The polymerase beta nucleotidyltransferase domain-containing protein from Tissierellales poses a mixed chemical problem: at this site, nonpolar loop residues lie near acidic and basic side chains. A binder must cover greasy surface without stranding charges away from water.

Target: MQKLIEYANEIMEYISTYKEVRSCTLYGSLANNNFDEYSDIDIEIDVSGYDNSLFVTRLSEIMAIKYPIIFSDYAPSLIPESYVVSIAIDENNPFCVVDFKCVANPHYTTLGKKDFILDKVEHTMKIWTANCKHYLRGIDCQSDITKMAKRIIGAEKISYMSELELLDVTLNWLEQNCEEKHYKYVSNCRKFIE

Starting nanobody: EVQLQASGGGFVQPGGSLRLSCAASGATSSIYSMGWFRQAPGKEREFVSAIEIGGNVRHYYADSVKGRFTISRDNSKNTVYLQMNSLRAEDTATYYCAWQDLYDGFDDYPYWGQGTQVTVSS

Backbone model:
Amino acid sequence: MQKLIEYANEIMEYISTYKEVRSCTLYGSLANNNFDEYSDIDIEIDVSGYDNSLFVTRLSEIMAIKYPIIFSDYAPSLIPESYVVSIAIDENNPFCVVDFKCVANPHYTTLGKKDFILDKVEHTMKIWTANCKHYLRGIDCQSDITKMAKRIIGAEKISYMSELELLDVTLNWLEQNCEEKHYKYVSNCRKFIE
Amino acid sequence: EVQLQASGGGFVQPGGSLRLSCAASGATSSIYSMGWFRQAPGKEREFVSAIEIGGNVRHYYADSVKGRFTISRDNSKNTVYLQMNSLRAEDTATYYCAWQDLYDGFDDYPYWGQGTQVTVSS
Repeated sequence: MQKLIEYANEIMEYISTYKEVRSCTLYGSLANNNFDEYSDIDIEIDVSGYDNSLFVTRLSEIMAIKYPIIFSDYAPSLIPESYVVSIAIDENNPFCVVDFKCVANPHYTTLGKKDFILDKVEHTMKIWTANCKHYLRGIDCQSDITKMAKRIIGAEKISYMSELELLDVTLNWLEQNCEEKHYKYVSNCRKFIE
Repeated sequence: EVQLQASGGGFVQPGGSLRLSCAASGATSSIYSMGWFRQAPGKEREFVSAIEIGGNVRHYYADSVKGRFTISRDNSKNTVYLQMNSLRAEDTATYYCAWQDLYDGFDDYPYWGQGTQVTVSS
């Protein structure tokens, strides 16, 4: 809990040292002092005057200078001036994901949103972690977890599976398909559904 | 499983107003944003407005509509509205609502409802 706030402050201070960054703002549950053990970190980076479509592609390597990068996953957005990347930085806390929203006004489209290629395994890690936290919070997430598992094992196998069973089969797929850099992260994920 | 119903289009004189609505049925708790795009004949579909509902609520507008259009949401109904004021001939288009959630990859971006026609002419 205290470490999440420390991460947020350190990351915002670090990112603000880049000349492209006009401002760096915390939002979401941490900004509202409404966070728990499953909370992530939501940061908006304003790079007005520079190309946000290019800057968002640099965030993973920028973060890698100071933090381990377990996964990096771009997210779609309806908003043209906004580019989003989720970066997991702590293999000991799978929920510690930094959601960067990279904005600019005027904005640029040197890279269109279709130019971002998702890694299926890392994208599934992000989705699994989001669903797992809803499950642990007691939120009804049967529909969302079913959608996740269907992408992995197909519709015919998932009939009558519980939320926990769907989390388990998806995590098993991650265990079989992830790379060595993910092993500790995935092992720690397993502990939440034992 | 999510279905989008866009409505409220019509014929209007320049300077007039219309209000579009889009309801999402079968909605999940994972919705990040809802918004509006438009497409005139012979042109590409373009962004009009969106409301972002994950984290802090935020409102976005294309430059061509800023100050004239207002997007809003009814939280209890998963319904987004587009109030269009001071309409101009160049606003004539089919308007589509769109939705984005946690599971959409860039290749799955976004599911479109049926459009509603807005015609601005004297």

All structures and binding effects here are computed, not measured, and may be mistaken. Numbering runs sequentially along each chain, and residues belong to the nanobody unless labelled as the target's.

## Design 1

Problem: E to T at position 52 replaces a salt bridge partner of target K101. G to W at position 105 enlarges a residue grazing target P76 and L118. Does predicted binding match, exceed or fall short of the starting baseline?

Solution: It falls far short, with no reliable pose. Lost charge pairing or tryptophan's bulk could be responsible.

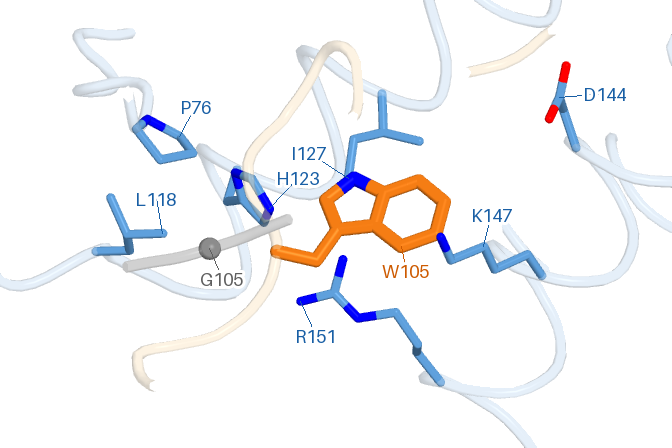
G to W at position 105 (old side chain gray, new orange) near target P76, L118 and H123 (blue). These views use one predicted model apiece and draw its polar contacts as dashes; only those that persist from model to model count as bonds in the text.

## Design 2

Problem: S33 in CDR1 only brushes target L78. True or false: S to Q at position 33 strengthens predicted binding.

Solution: True, and this becomes the baseline. Glutamine lies against target S77, L78 and I79, hydrogen bonding to that serine and the leucine's backbone. Its extra length probably brings these partners within reach.

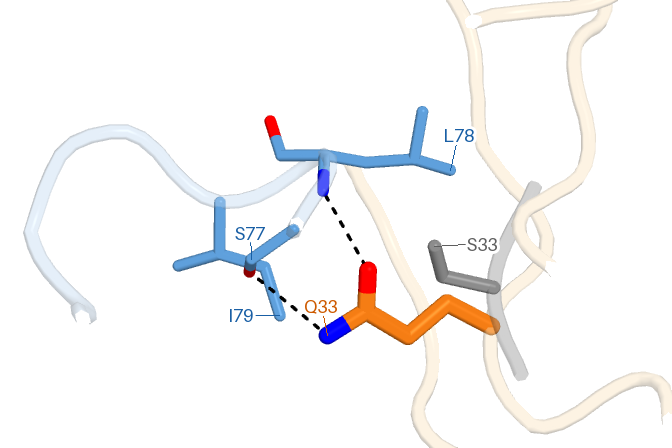
S to Q at position 33, beside target S77, L78 and I79.

## Design 3

Problem: S to K at position 29 changes a residue skimming target H134 and D144. Q to M at position 33 removes the amide bonded to target S77 and L78. Does the modelled complex tighten or loosen?

Solution: It loosens greatly, and no dependable pose emerges. Methionine cannot replace glutamine's hydrogen bonds, though the lysine may also hurt.

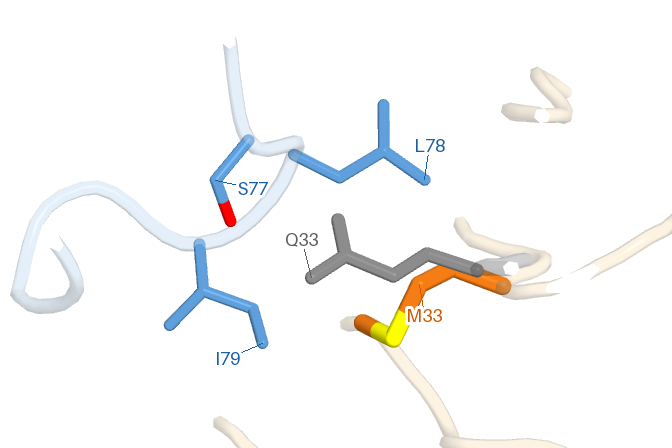
Q to M at position 33, beside target S77, L78 and I79.

## Design 4

Problem: Y32 hydrogen bonds to the target P76 backbone, and A98 rests on target L78. Is predicted binding preserved, improved or reduced after Y to S at position 32 and A to M at position 98?

Solution: Reduced. S32 has no lasting contact, M98 grazes target I79, and the pose shifts, costing Q33 its bond to the target backbone. Either size change could unseat the nanobody.

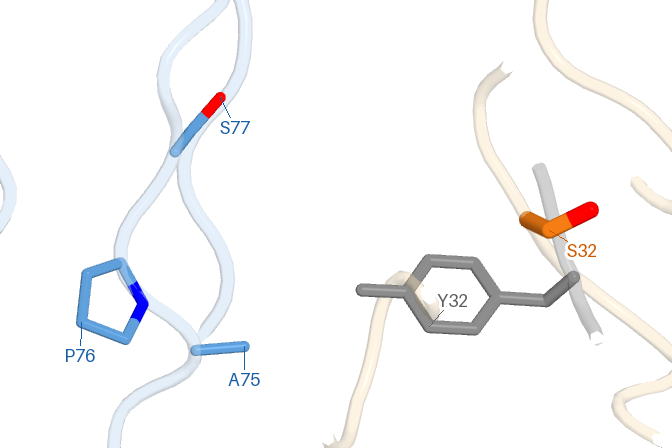
Y to S at position 32, near target P76.

## Design 5

Problem: A50 and A98 touch target I79 and L78, respectively. Classify A to S at position 50 with A to E at position 98: enhancing, neutral or detrimental for predicted affinity?

Solution: Strongly detrimental, leaving no credible pose. Polar groups probably gain too little beside these hydrocarbon side chains to repay shedding water.

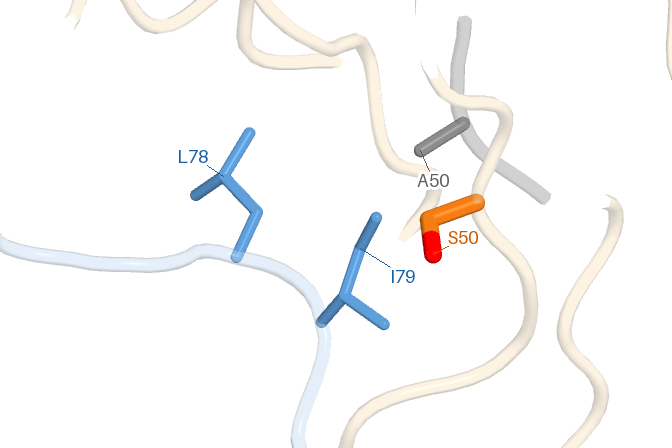
A to S at position 50, near target L78 and I79.

## Design 6

Problem: M34 in CDR1 scarcely reaches target L78. Is M to I at position 34 enhancing, neutral or detrimental for computed affinity?

Solution: About neutral, so the baseline stays. Isoleucine is equally peripheral, which may explain the tolerance, although Y103 and F106 lose some packing.

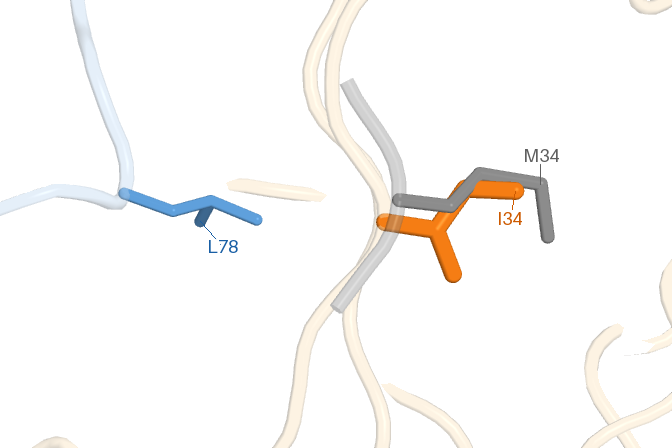
M to I at position 34, near target L78.

## Design 7

Problem: E to D at position 52 shortens the acid contacting target I79 and K101. Y to N at position 103 removes a ring touching target I127, A130 and D144 and hydrogen bonded to target H134. Determine whether predicted binding matches, exceeds or trails the baseline.

Solution: It exceeds it, and both mutations carry forward. D52 keeps the packing and salt bridge. N103 hydrogen bonds to target N131 and the target D144 backbone, and leans on target K147. A compact amide may suit these polar helix groups, but neither mutation is tested alone.

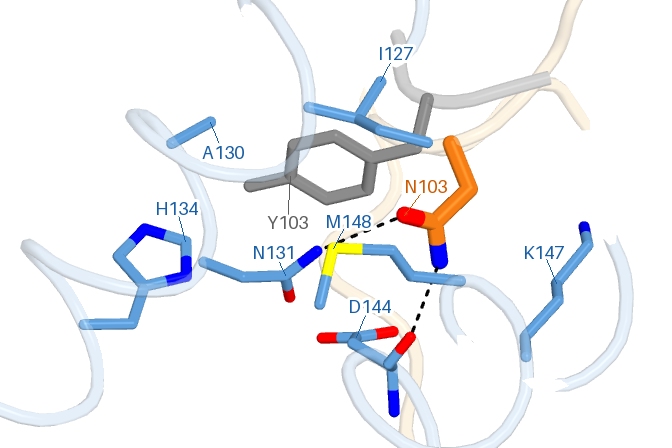
Y to N at position 103, among target N131, D144 and K147.

## Design 8

Problem: R58 and D108 form salt bridges with target E44 and R151, respectively. True or false: R to N at position 58 with D to T at position 108 strengthens modelled binding.

Solution: False; it weakens. N58 finds no stable partner and T108 merely brushes target K113. Losing the bridges likely outweighs any relief of repulsion between R58 and target K101.

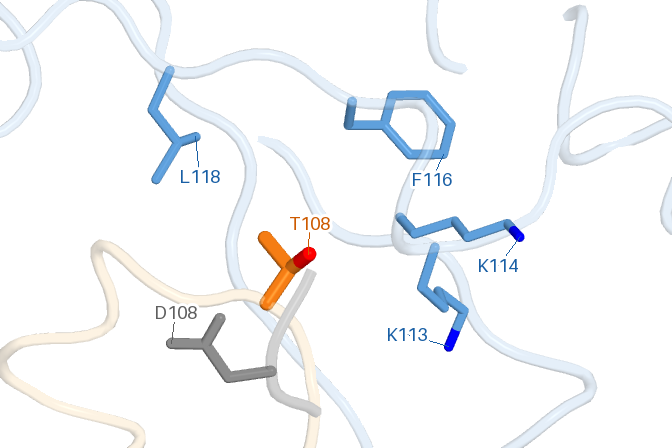
D to T at position 108, near target K113 and F116.

## Design 9

Problem: N to Y at position 103 removes the amide bonded to target N131 and D144. G to D at position 105 adds charge where glycine skims target P76, H123 and R151. Does the computed complex tighten or loosen?

Solution: It loosens. D105 gains a hydrogen bond to target H123 and a salt bridge to target R151, while Y103 meets target I127 and A130. These gains may not repay the lost amide bonds or glycine's flexibility.

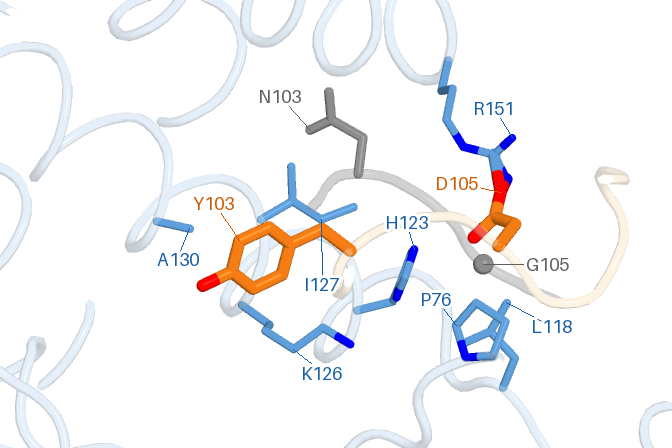
N to Y at position 103 and G to D at position 105, near target H123, I127 and R151.

## Design 10

Problem: In CDR1, G26 and G35 lightly touch target S143 and L78, respectively. Could you say whether G to K at position 26 with G to L at position 35 is favourable for predicted binding?

Solution: No, highly unfavourable. K26 stays peripheral. L35 presses on target L78, but Q33 and A98 lose their hold on that residue, suggesting that leucine crowds them out.

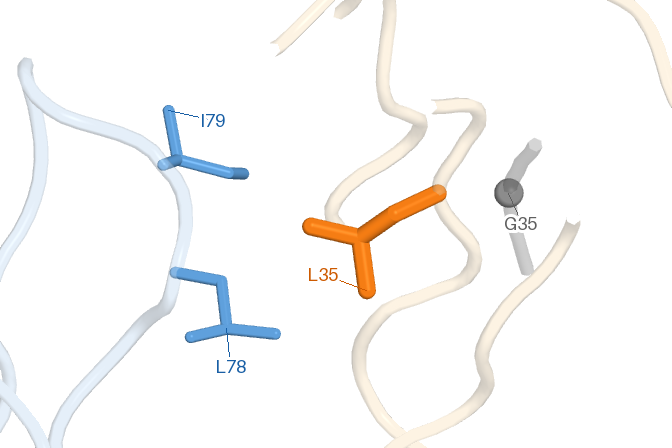
G to L at position 35, beside target L78 and I79.

## Design 11

Problem: G to N at position 55 alters a residue grazing target Y27 and G28. N to Y at position 103 again replaces the partner of target N131 and D144. Is expected binding preserved, improved or reduced?

Solution: Reduced. N55 hardly reaches target N32, and Y103 trades hydrogen bonds for packing against target K126 and A130. This again hints that asparagine fits position 103 better, without isolating it.

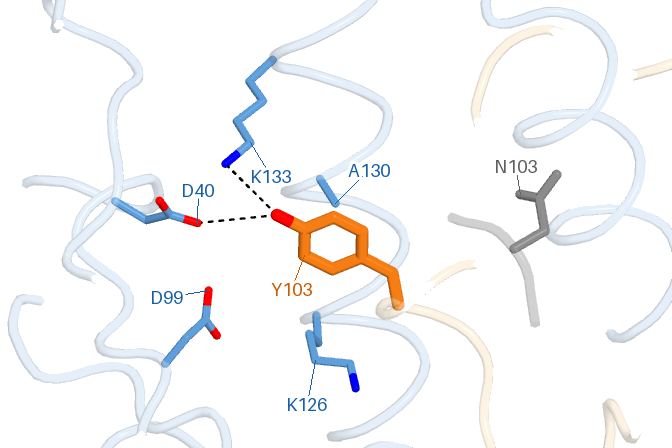
N to Y at position 103, near target K126 and A130.

## Design 12

Problem: In CDR3, D107 brushes target L118 and Y111 hydrogen bonds to target K147. Classify the predicted effect on affinity of D to L at position 107 with Y to E at position 111.

Solution: Severely detrimental. L107 settles against target P76, K113 and F116, but E111 disengages and D108 loses its bridge to target R151. The loop may rearrange at the expense of polar contacts.

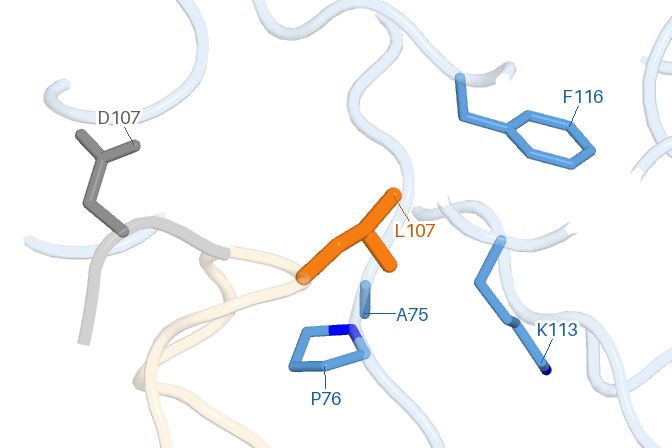
D to L at position 107, near target P76, K113 and F116.

## Design 13

Problem: N56 hydrogen bonds to target N32, while D101 pairs with target K147 close to the like-charged target D144. Determine how predicted binding compares with the baseline after N to T at position 56 and D to N at position 101.

Solution: It falls short. T56 only skims target Y27, and N101 target D144. The missing hydrogen bond and salt bridge are both plausible causes.

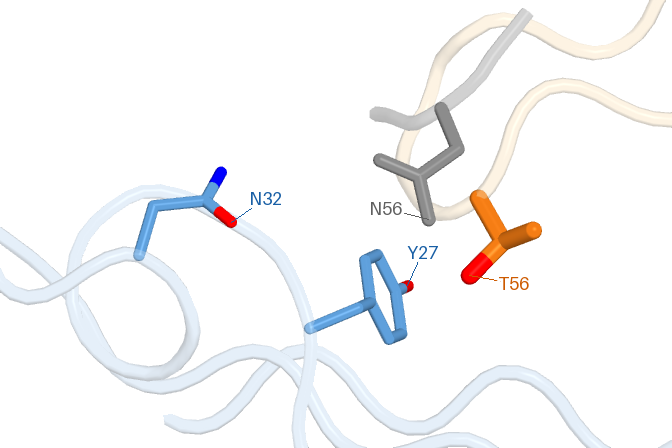
N to T at position 56, near target Y27 and N32.

## Design 14

Problem: A50 sits against target I79, and G105 grazes target P76, H123 and R151. True or false: A to L at position 50 with G to Y at position 105 strengthens computed binding.

Solution: False; it weakens sharply. L50 contacts target L78 and I79, and Y105 target H123 and R151, yet S30, Q33 and A98 lose contacts. The added bulk probably disturbs the existing fit.

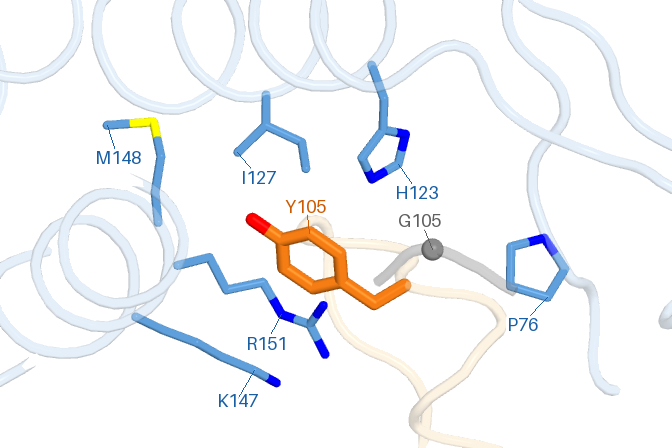
G to Y at position 105, near target H123 and R151.

## Design 15

Problem: F106 nestles among target Y74, A75, P76, K113 and F116, whereas Y109 has no consistent contact. Do F to Y at position 106 and Y to F at position 109 tighten or loosen the modelled complex?

Solution: They tighten it, and both join the baseline. Y106 keeps the same neighbours. F109 covers target P76, S77 and L78, and its backbone hydrogen bonds to target K113. Shedding a hydroxyl may help this ring settle, though either mutation could contribute.

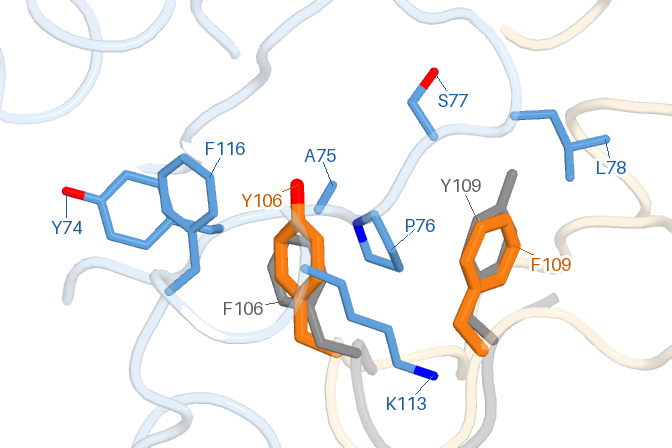
F to Y at position 106 and Y to F at position 109, around target P76, L78 and K113.

## Design 16

Problem: Y to N at position 106 removes the ring lying among target Y74, A75, P76, K113 and F116. Could you say whether this favours predicted binding?

Solution: No, it is unfavourable. N106 makes no persistent contact, and F109 loses its bond to target K113. Asparagine seems too small and polar for this patch.

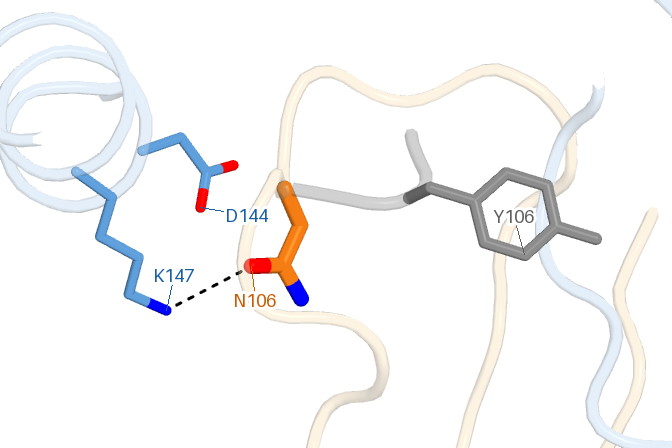
Y to N at position 106, with target D144 and K147.

## What the predictions favour

Design 15 is best overall, with far better predicted binding than the start. It carries Q33, D52, N103, Y106 and F109.

Final sequence: EVQLQASGGGFVQPGGSLRLSCAASGATSSIYQMGWFRQAPGKEREFVSAIDIGGNVRHYYADSVKGRFTISRDNSKNTVYLQMNSLRAEDTATYYCAWQDLNDGYDDFPYWGQGTQVTVSS

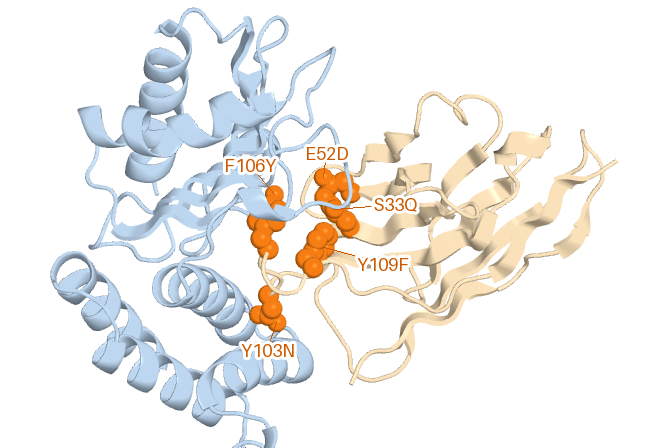
The final complex, with the target pale blue, the nanobody pale orange and mutated side chains as orange spheres.

The predictions favour surrounding the target's P76 to P80 loop with largely nonpolar side chains: F37, F47, A50, Y60, F109 and P110. Glutamine at position 33 adds hydrogen bonds there, and an aromatic ring at position 106 covers the adjoining patch. Toward the target's helices, they favour a small amide at position 103.

Complementary charges complete the modelled interface: D52 with target K101, R58 with target E44, D101 and D104 with target K147, and D107 and D108 with target R151.

Designs fare worse when they neutralise such pairs, enlarge G35 or G105, or put larger or polar residues at A50 and A98, although these warnings all rest on paired mutations. Weigh each new contact against those it displaces.